Reading an Antibody Interface on a Galdieria Rhodanese Domain, One Substitution at a Time

The most distinctive residue at this site is a cysteine. It sits at the start of a short loop that leads into a helix, and in rhodanese domains the cysteine here is typically the catalytic residue. Two neighboring arginines follow close behind, making this patch basic, while a pair of aspartates elsewhere in the site offers the opposite charge. The target is a rhodanese domain-containing protein from Galdieria, and the binder is an antibody Fv.

Target sequence: MSVEVVPPKEAQKRVQKEGWKFLDVRTTEEYNQGHPSGSRCIPYMIKEGGEMKPNSSFLSEVRKVFQPSDKILISCQSGRRSSMAAKALKEAGYSQVADVDGGFSKWCSEQLDIEK
Starting design, heavy and light chains: VH: DVQLVESGGGLVQPGGSRKLSCSASGFTDDVSFMHWVRQAPEKGLEWVAYIRPGGKSKYYADTVKGRFTISRDDPKNTLFLQMTSLRSEDTAMYYCVREPGETDDMLLEFWGQGTTLTVSS VL: DIVMTQATSSVPVTPGESVSISCRSSKSLYEIGRGDQLYWFLQRPGQSPQLLIYRASIRLSGVPDRFSGSGSGTAFTLTISRLEAEDVGVYYCMQALQVPITFGAGTKLELK

A model of the two together, with the target as the first chain:
């Protein structure tokens, strides 16, 4: 399944002006240190016993908040986790998913809006 | 058991072209960032380029921009580096590098043994 | 570009010693969410580089605990306690905060 990949500036425009919802798939600890404005956190990976493991509740948590028809931007720290999360959402029937290229790292380097 | 095997090196004239390949095997997923890193004889490491899964995002060192193109064939688990306008300073061992894919850290964890490119008249 | 500086190019060593290798960056490597984007590698003679440390201080799985990383911002240190003969080779620091990704010039540990 092919997932659209967009730069951070385009992602911010879509959230602010085009009705896209914004999903940050980093850990809650990472999210709480700073995140893109307007994003909501549902971790794709969680830390257990010092190791990062798949969050088995990821899809069930997404379904509580996002409808399959929603337009969803997905971001993580650098694009690696969000690549996997976006693929999972497409396979689960979410048809309008886009991955933010370079994640929060590039978001910060381009000086886009951040919340804590 | 994971393996990266580079090929395509050898002797090339200045101004020439060459395409390097890297075959990846033993990896359980196909969502991994991949890199080329080079090392001139008796010198340090220089990052050359990386490419995201699916190939839609590519990044290059300034020393190779406009001359080198990184690409990938994900069904075949193959990474490429197309090099043009080669110069003597491009002489190096070229390493294929793959990240593990389960973290957002740039973990340059898996390295091939390298292929040597020599640019000489 | 972020310049990575390893001021010492070579250090003669004896097994059993503790050795420290320094690395400085021209810009802070701290990133919100994942900390200092500083990596340490060892390249043993005739081998490909091996990743040892990420986020300045976290050992990759399988790396012996005699390797430890410390520092933050622009100044970083790799310390090898109870050095073993197989620890000789060239140590590189690398920043992954921004493109282009850049390495230090390396610090060679060699037996006296």
């Amino acid at each position: 399944m092919s997932v659209e990949v967009v730069p951070p500036k385009e992602a911010q425009k879509r959230v602010q002006k085009e009705g896209w919802k914004f999903l940050d798939v980093r850990t809650t600890e990472e999210y709480n240190q700073g995140h893109p404005s307007g994003s909501r956190c549902i971790p794709y990976m969680i830390k257990e016993g010092g190791e990062m493991k798949p969050n088995s509740s990821f899809l069930s948590e997404v379904r509580k908040v996002f409808q399959p028809s929603d337009k969803i931007l997905i971001s993580c720290q650098s694009g690696r986790r969000s690549s996997m999360a976006a693929k999972a959402l497409k396979e689960a029937g979410y048809s309008q998913v886009a991955d933010v290229d370079g994640g929060f790292s590039k978001w910060c380097s381009e000086q886009l809006d951040i919340e804590k | 058991d994971v393996q990266l095997v580079e090929s395509g090196g050898g002797l090339v004239q200045p101004g020439g072209s060459r395409k390097l390949s890297c075959s990846a095997s033993g990896f359980t997923d196909d969502v991994s960032f991949m890199h080329w890193v080079r090392q001139a004889p008796e010198k340090g490491l220089e990052w050359v380029a990386y490419i995201r899964p699916g190939g839609k995002s590519k990044y290059y060192a300034d020393t190779v921009k406009g001359r080198f193109t990184i690409s990938r064939d994900d069904p075949k688990n193959t990474l490429f580096l197309q090099m043009t306008s080669l110069r003597s300073e491009d002489t190096a061992m070229y390493y294929c590098v793959r990240e593990p894919g389960e973290t957002d850290d740039m973990l340059l964890e898996f390295w091939g043994q390298g292929t040597t490119l020599t640019v000489s008249s | 570009d972020i310049v990575m500086t390893q001021a010492t190019s070579s250090v003669p060593v004896t097994p059993g010693e503790s050795v420290s290798i320094s690395c400085r960056s021209s810009k802070s490597l701290y990133e919100i969410g994942r900390g200092d984007q500083l990596y340490w590698f060892l390249q043993r003679p005739g081998q490909s580089p091996q990743l040892l440390i990420y986020r300045a201080s976290i050992r990759l799985s399988g790396v012996p605990d005699r390797f430890s990383g410390s520092g933050s911002g622009t100044a970083f240190t790799l310390t090898i306690s109870r050095l073993e003969a197989e620890d000789v080779g060239v140590y590189y620091c690398m920043q992954a905060l921004q493109v282009p990704i850049t390495f230090g010039a390396g610090t060679k540990l060699e037996l006296k």

Residues are numbered sequentially along each chain as shown, not by an antibody scheme. Structures and outcomes alike are computed, not measured: every effect on binding below is a call based on how a structure prediction model scored the interface. Whether any of these designs really binds is unknown.

In the starting model, heavy-chain R52 forms salt bridges with target D99 and D101, and heavy-chain S57 and Y59 hydrogen-bond to D101. Heavy-chain E99 and D104 pair with target R80 and R81. The light chain contributes mainly through CDR-L1, where E31, I32, G33 and R34 meet target residues such as Q33, Q77 and S105. Each design below is built on the template, meaning the best design so far.

Problem: Is heavy-chain F33Y/R52L, in CDR-H1 and CDR-H2, harmful or helpful to the complex with the target?
Solution: Harmful, the model predicts, and by a wide margin, so the template stays. There, F33 rests against target G79 and R80, while R52 lies against V5 and forms salt bridges with D99 and D101. With both substitutions the model finds no pose it trusts, so there are no new contacts to read. Leucine has no charge to offer the aspartates, which may be part of the reason, but the effect of F33Y can't be separated out.

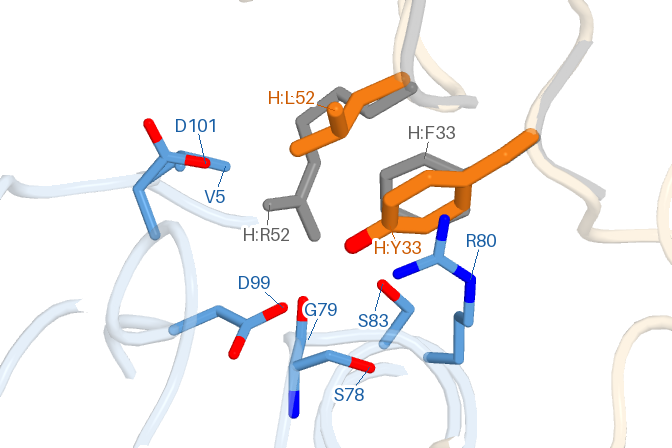
Heavy-chain F33Y/R52L laid onto the earlier design's pose, near target V5, G79, R80, D99 and D101, with old side chains gray, new ones orange and the target's residues blue. The close-ups each come from a single predicted structure, whose polar contacts are dashed; only those that persist from model to model count as bonds in the text.

Problem: Kindly let me know what you would expect heavy-chain R52G with light-chain Y30W to do to the strength of binding, if anything.
Solution: Probably weaken it, and by a lot; the prediction leaves the template unchanged. Heavy-chain R52 again gives up its salt bridges with target D99 and D101, this time to a residue with no side chain at all. Light-chain Y30, in CDR-L1, makes only slight contact with target Q33 to begin with. The modelled complex loses its reliable pose. The missing arginine is the likelier cause, since it had more to lose, but that is an inference from a paired change.

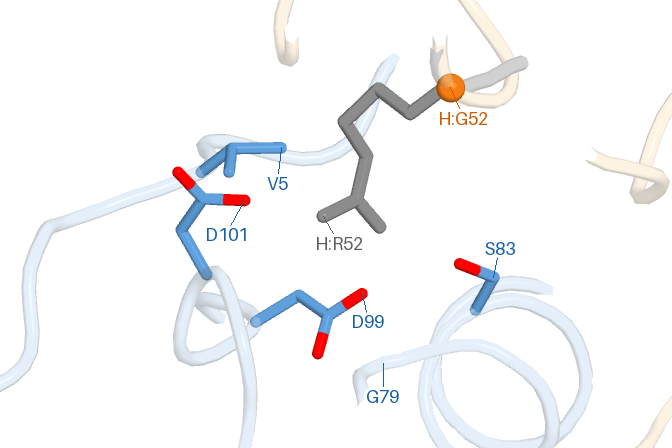
Heavy-chain R52G laid onto the earlier design's pose, near target V5, D99 and D101.

Problem: Does heavy-chain R52S/T103Q impair binding of this binder to the target?
Solution: Yes, binding is predicted to be badly impaired, and the template stands. Serine at position 52 is polar but short and uncharged, so it can't form the salt bridges that R52 makes with target D99 and D101. T103, in CDR-H3, only grazes target R80 in the template. No dependable pose comes back for the pair, so what Q103 would do by itself remains open.

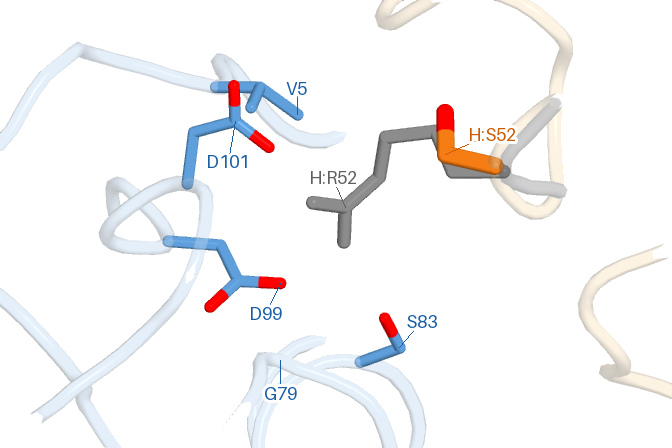
Heavy-chain R52S laid onto the earlier design's pose, near target V5, D99 and D101.

Problem: Is heavy-chain Y59N/D104G, in CDR-H2 and CDR-H3, harmful or helpful to the complex with the target?
Solution: Harmful, by a large predicted margin, and neither substitution is kept. In the template, Y59 hydrogen-bonds to target D101 and K106, while D104 lies against R81 and forms a salt bridge with it. The model can't place the new design with confidence. Glycine removes the negative charge that faces R81, and asparagine is smaller than tyrosine; either loss could matter, and this design doesn't say which.

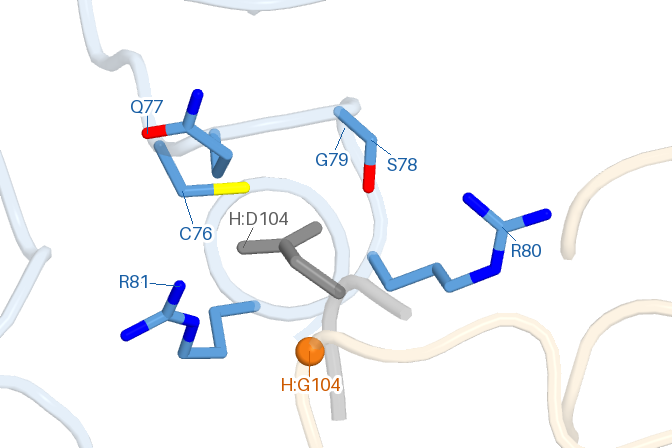
Heavy-chain D104G beside target C76, Q77, S78, R80 and R81.

Problem: Kindly let me know what you would expect heavy-chain R52K/G101I to do to the strength of binding, if anything.
Solution: Probably weaken it, again by a lot, so the template is unchanged. Lysine keeps the positive charge that R52 presents to target D99 and D101, yet the predicted pose still falls apart. Perhaps charge alone is not enough at position 52. Equally, the trouble may come from G101 in CDR-H3, which has only light contact with target M84 and here becomes a bulky isoleucine.

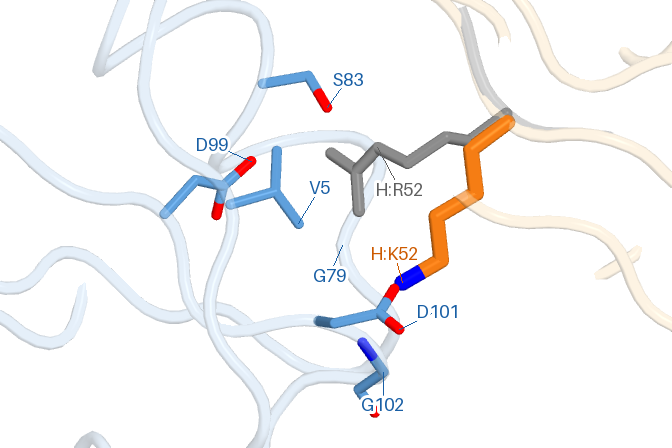
Heavy-chain R52K laid onto the earlier design's pose, near target V5, D99 and D101.

Problem: Does heavy-chain S57N/Y59G, both in CDR-H2, impair binding of this binder to the target?
Solution: Yes, the model expects severe impairment, and the template carries on as before. S57 hydrogen-bonds to target D101, and Y59 hydrogen-bonds to both D101 and K106. Glycine has no side chain with which to keep Y59's bonds, a plausible reason for the drop. Asparagine at 57 is still polar, though larger than serine, and its share of the blame is unknown because no trustworthy pose survives.

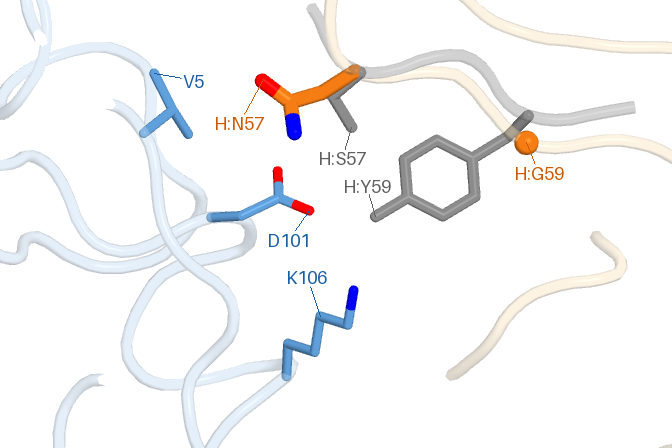
Heavy-chain S57N/Y59G near target V5, D101 and K106.

Problem: Is heavy-chain V31N with light-chain R34Y, in CDR-H1 and CDR-L1, harmful or helpful to the complex with the target?
Solution: Helpful, according to the prediction, and this design becomes the new template with both substitutions. Light-chain R34 sat against target Q77 and hydrogen-bonded to S105; Y34 gives up that bond and lies against E30 and Q77 instead. Heavy-chain V31 had no steady contact, and N31 now lightly meets S83, M84 and K87. There is a cost, as light-chain I32 loses its contacts with Q33 and Q77. Tyrosine's broad aromatic ring may suit this spot, but the two changes arrive together.

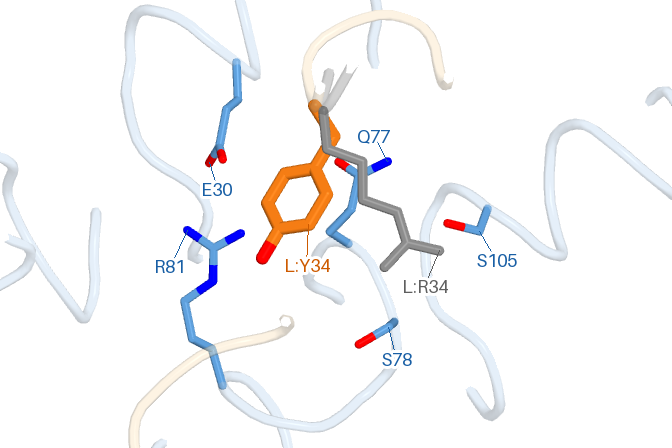
Light-chain R34Y near target E30, Q77 and S105.

Problem: Kindly let me know what you would expect heavy-chain G101A with light-chain Y34K to do to the strength of binding, if anything.
Solution: Probably weaken it, and heavily, so the template keeps G101 and Y34. Light-chain Y34 rests against target E30 and Q77. Lysine could in principle attract the acidic E30, but it lacks the aromatic ring, and the model reports no believable pose. Heavy-chain G101 has only a faint contact with M84, and alanine is a small change there. Losing the ring looks the more likely problem, without being isolated.

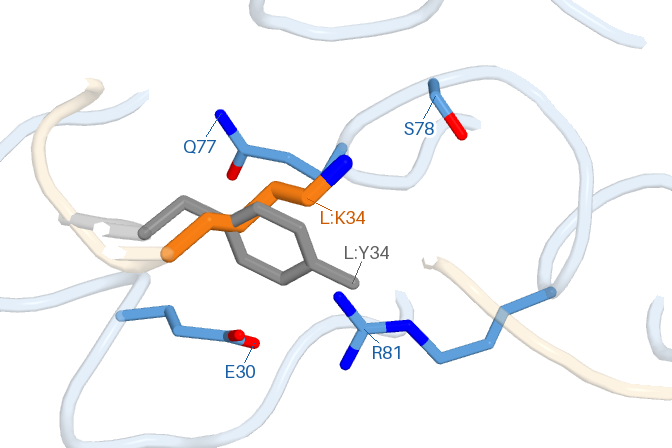
Light-chain Y34K laid onto the earlier design's pose, near target E30 and Q77.

Problem: Does heavy-chain R52Y/D104E impair binding of this binder to the target?
Solution: Yes, predicted binding is badly impaired, and both original residues stay. In the current template D104 is far busier than at the start: it touches target C76, Q77, S78, R80 and R81, keeps its salt bridge with R81, and hydrogen-bonds around S78. Glutamate has the same charge but is longer, which may not fit so close a setting. R52Y also removes the charge facing D99 and D101, so the collapse of the pose has two possible sources.

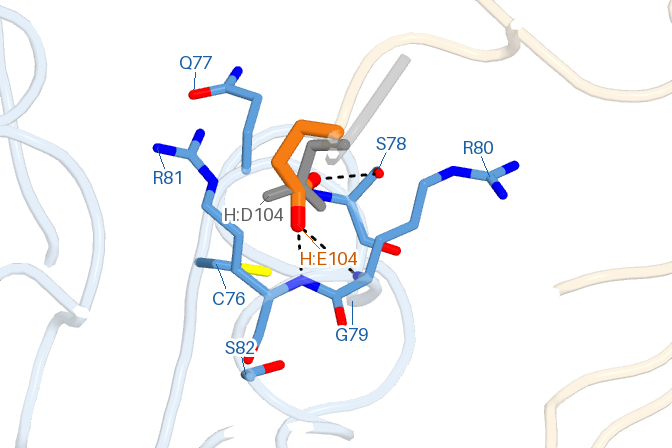
Heavy-chain D104E beside target C76, Q77, S78, G79, R80 and R81.

Problem: Is heavy-chain D104V with light-chain G33A harmful or helpful to the complex with the target?
Solution: Harmful, with a large predicted loss, and the template is untouched. Valine is uncharged and can't form a salt bridge with target R81, nor can its side chain supply the hydrogen bonds D104 makes to the loop around S78. Light-chain G33 has only marginal contact with E30 and Q33. With no confident placement to inspect, the loss of D104 is the better-supported explanation, though still an inference.

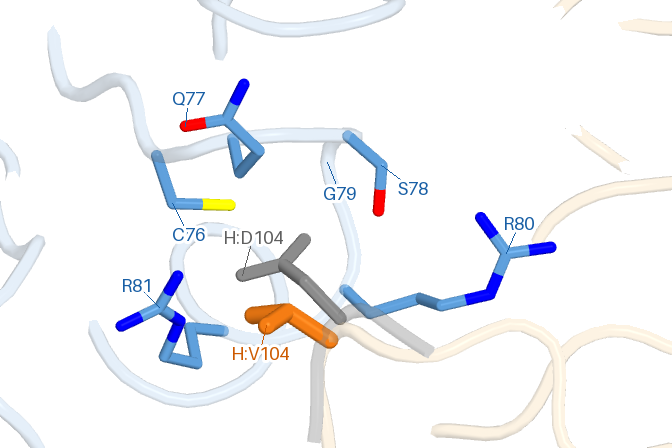
Heavy-chain D104V laid onto the earlier design's pose, near target Q77, S78, R80 and R81.

Problem: Kindly let me know what you would expect heavy-chain T103N, in CDR-H3, to do to the strength of binding, if anything.
Solution: Probably strengthen it; the prediction is better, and N103 joins the template. This substitution stands alone, so the gain belongs to it. The visible change is small: T103 made slight contact with target R80, and N103 makes slight contact with R80 and R81. Asparagine's polar side chain may simply suit a spot beside two arginines, but the contacts explain only part of the improvement.

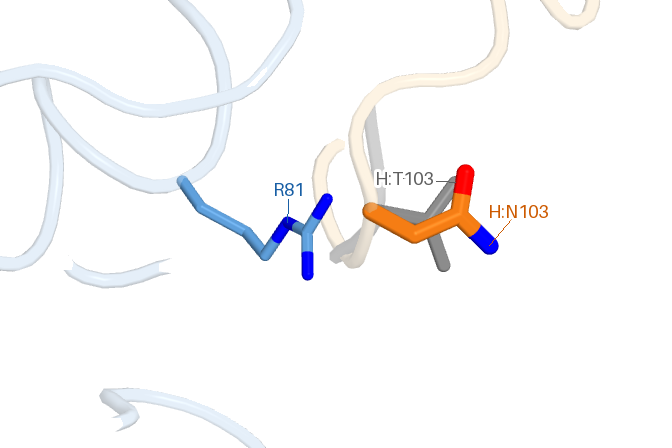
Heavy-chain T103N near target R81.

Problem: Does heavy-chain P53Y with light-chain G33Y impair binding of this binder to the target?
Solution: Yes, a severe impairment is predicted, and the template remains. Neither original residue does much: heavy-chain P53 just meets target S83, and light-chain G33 brushes E30 and Q33. Both are replaced by a much larger tyrosine, and the model can no longer settle on a pose. Crowding is a reasonable guess, though the model doesn't show which tyrosine is at fault.

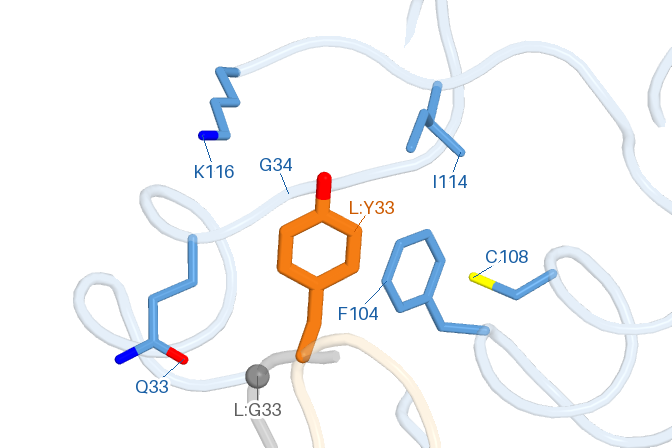
Light-chain G33Y near target Q33, G34 and F104.

Problem: Is heavy-chain D104Y harmful or helpful to the complex with the target?
Solution: Harmful, and greatly so by the model's estimate; D104 stays. Here nothing else changes, so the loss can be assigned to this position. D104 forms a salt bridge with target R81, and its side chain hydrogen-bonds to S78 and to the backbone of Q77, S78, G79 and R80. Tyrosine is neutral and much larger, so it probably can't take over that role, and the confident pose disappears.

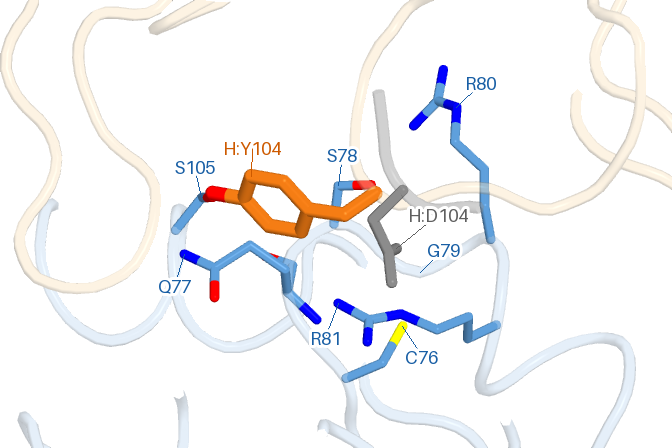
Heavy-chain D104Y laid onto the earlier design's pose, near target C76, Q77, S78, G79, R80 and R81.

Problem: Kindly let me know what you would expect heavy-chain D30Y/D104E to do to the strength of binding, if anything.
Solution: Probably weaken it, and by a large amount, so the template holds. D30, in CDR-H1, forms a salt bridge with target K87 that an uncharged tyrosine can't keep. D104E retains its negative charge at the cost of a longer side chain beside S78 and R81. The modelled pose is lost, and either change could be responsible.

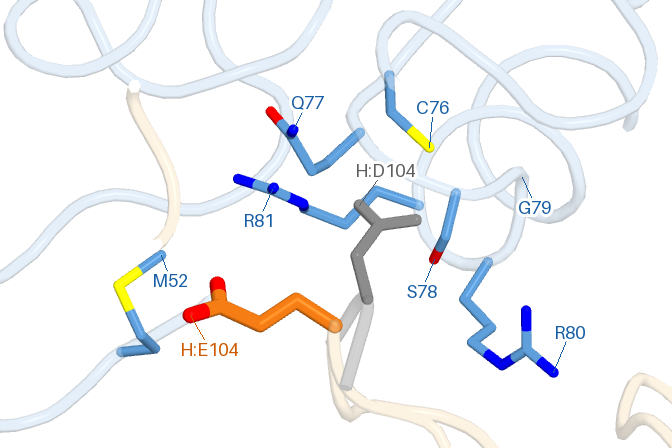
Heavy-chain D104E near target M52, C76, Q77, S78, R80 and R81.

Problem: Does heavy-chain S57P/E99N, in CDR-H2 and CDR-H3, impair binding of this binder to the target?
Solution: Yes, strongly, in the model's view, and neither substitution is adopted. S57 hydrogen-bonds to target D101, which proline's side chain can't do. E99 lies against R80 and forms a salt bridge with it, which a neutral asparagine can't do. Both losses point toward weaker predicted binding, but with no reliable pose their shares can't be divided.

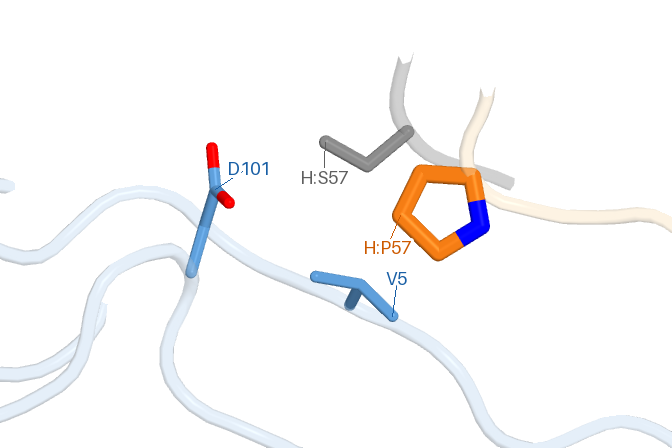
Heavy-chain S57P near target V5 and D101.

Problem: Is heavy-chain P53V with light-chain Y34F harmful or helpful to the complex with the target?
Solution: Harmful, by a wide predicted margin, and the template keeps P53 and Y34. This time the contacts can be read. Light-chain F34 still rests against target Q77 but no longer against E30, heavy-chain V53 loses the slight touch on S83, and heavy-chain D104 loses a hydrogen bond to the backbone of G79. Phenylalanine lacks tyrosine's hydroxyl, which may matter here. Still, these are modest losses for so large a drop, and the contacts don't fully explain it.

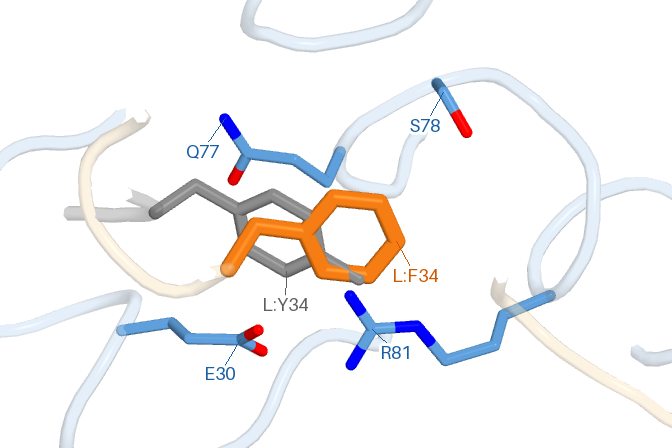
Light-chain Y34F near target E30, Q77, S78 and R81.

Problem: Kindly let me know what you would expect heavy-chain G101N/E102V, neighbors in CDR-H3, to do to the strength of binding, if anything.
Solution: Probably strengthen it; the prediction improves, and both substitutions enter the template. G101 had only light contact with target M84, while N101 rests firmly against it. V102 keeps a slight touch on M45 but loses E102's touch on M84. Nearby, N103 now reaches M52 and hydrogen-bonds to R81. In exchange, R52 loses its salt bridge with D101 but keeps the one with D99, and light-chain E31 no longer lies against Q77. An uncharged valine may suit the methionines better than glutamate did, though the two changes aren't separated.

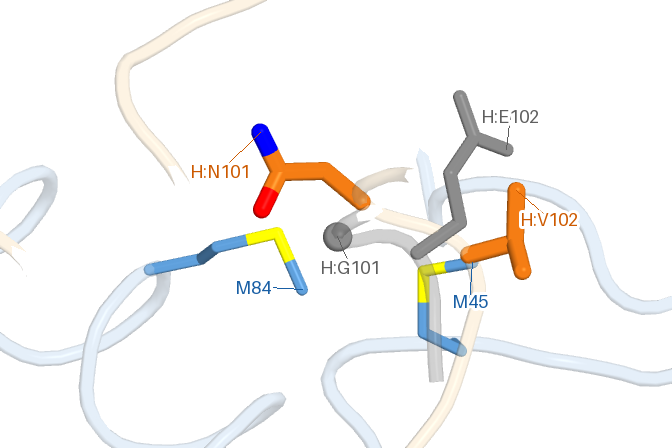
Heavy-chain G101N/E102V near target M45 and M84.

That last design is the overall best. It carries heavy-chain V31N, G101N, E102V and T103N with light-chain R34Y, and is predicted to be far better than the starting design, with a confident modelled interface.

Final design, heavy and light chains: VH: DVQLVESGGGLVQPGGSRKLSCSASGFTDDNSFMHWVRQAPEKGLEWVAYIRPGGKSKYYADTVKGRFTISRDDPKNTLFLQMTSLRSEDTAMYYCVREPNVNDDMLLEFWGQGTTLTVSS VL: DIVMTQATSSVPVTPGESVSISCRSSKSLYEIGYGDQLYWFLQRPGQSPQLLIYRASIRLSGVPDRFSGSGSGTAFTLTISRLEAEDVGVYYCMQALQVPITFGAGTKLELK

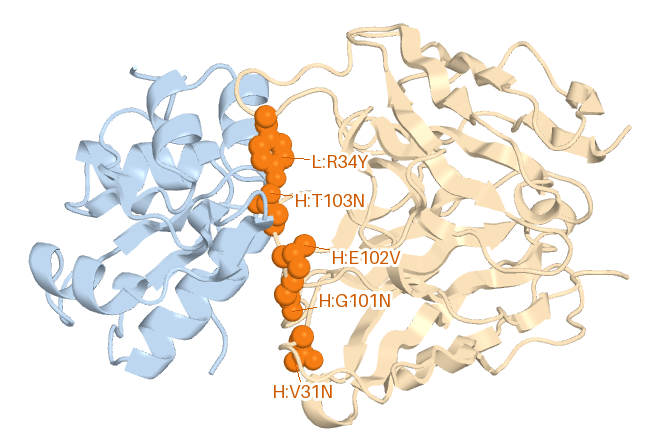
The whole final complex, with the target pale blue, the binder pale orange, and the side chains that differ from the start shown as orange spheres.

What does this target want from a binder? The predictions favor matching its charges first. Heavy-chain D104 is the clearest case: an acidic, compact side chain beside target R81 and the loop from C76 to G79. Tyrosine fails there alone, and glycine, valine and glutamate all fail in pairs. Heavy-chain E99 facing R80 and D30 facing K87 fit the same pattern, though each was only replaced alongside another residue.

On the aspartate side, arginine is favored at heavy-chain 52. Leucine, glycine, serine, lysine and tyrosine all accompany large predicted losses, but always with a partner change. Heavy-chain S57 and Y59 are best left as hydrogen-bonding residues near D101, with the same caution.

Light-chain 34 favors tyrosine over arginine, lysine or phenylalanine, again from paired changes. In CDR-H3, asparagine at 103 helps on its own, and asparagine at 101 with valine at 102 helps as a pair near the methionines. The predictions advise against removing charges that face an opposite charge, and against placing large side chains at light-chain G33 or heavy-chain P53 without testing each one separately.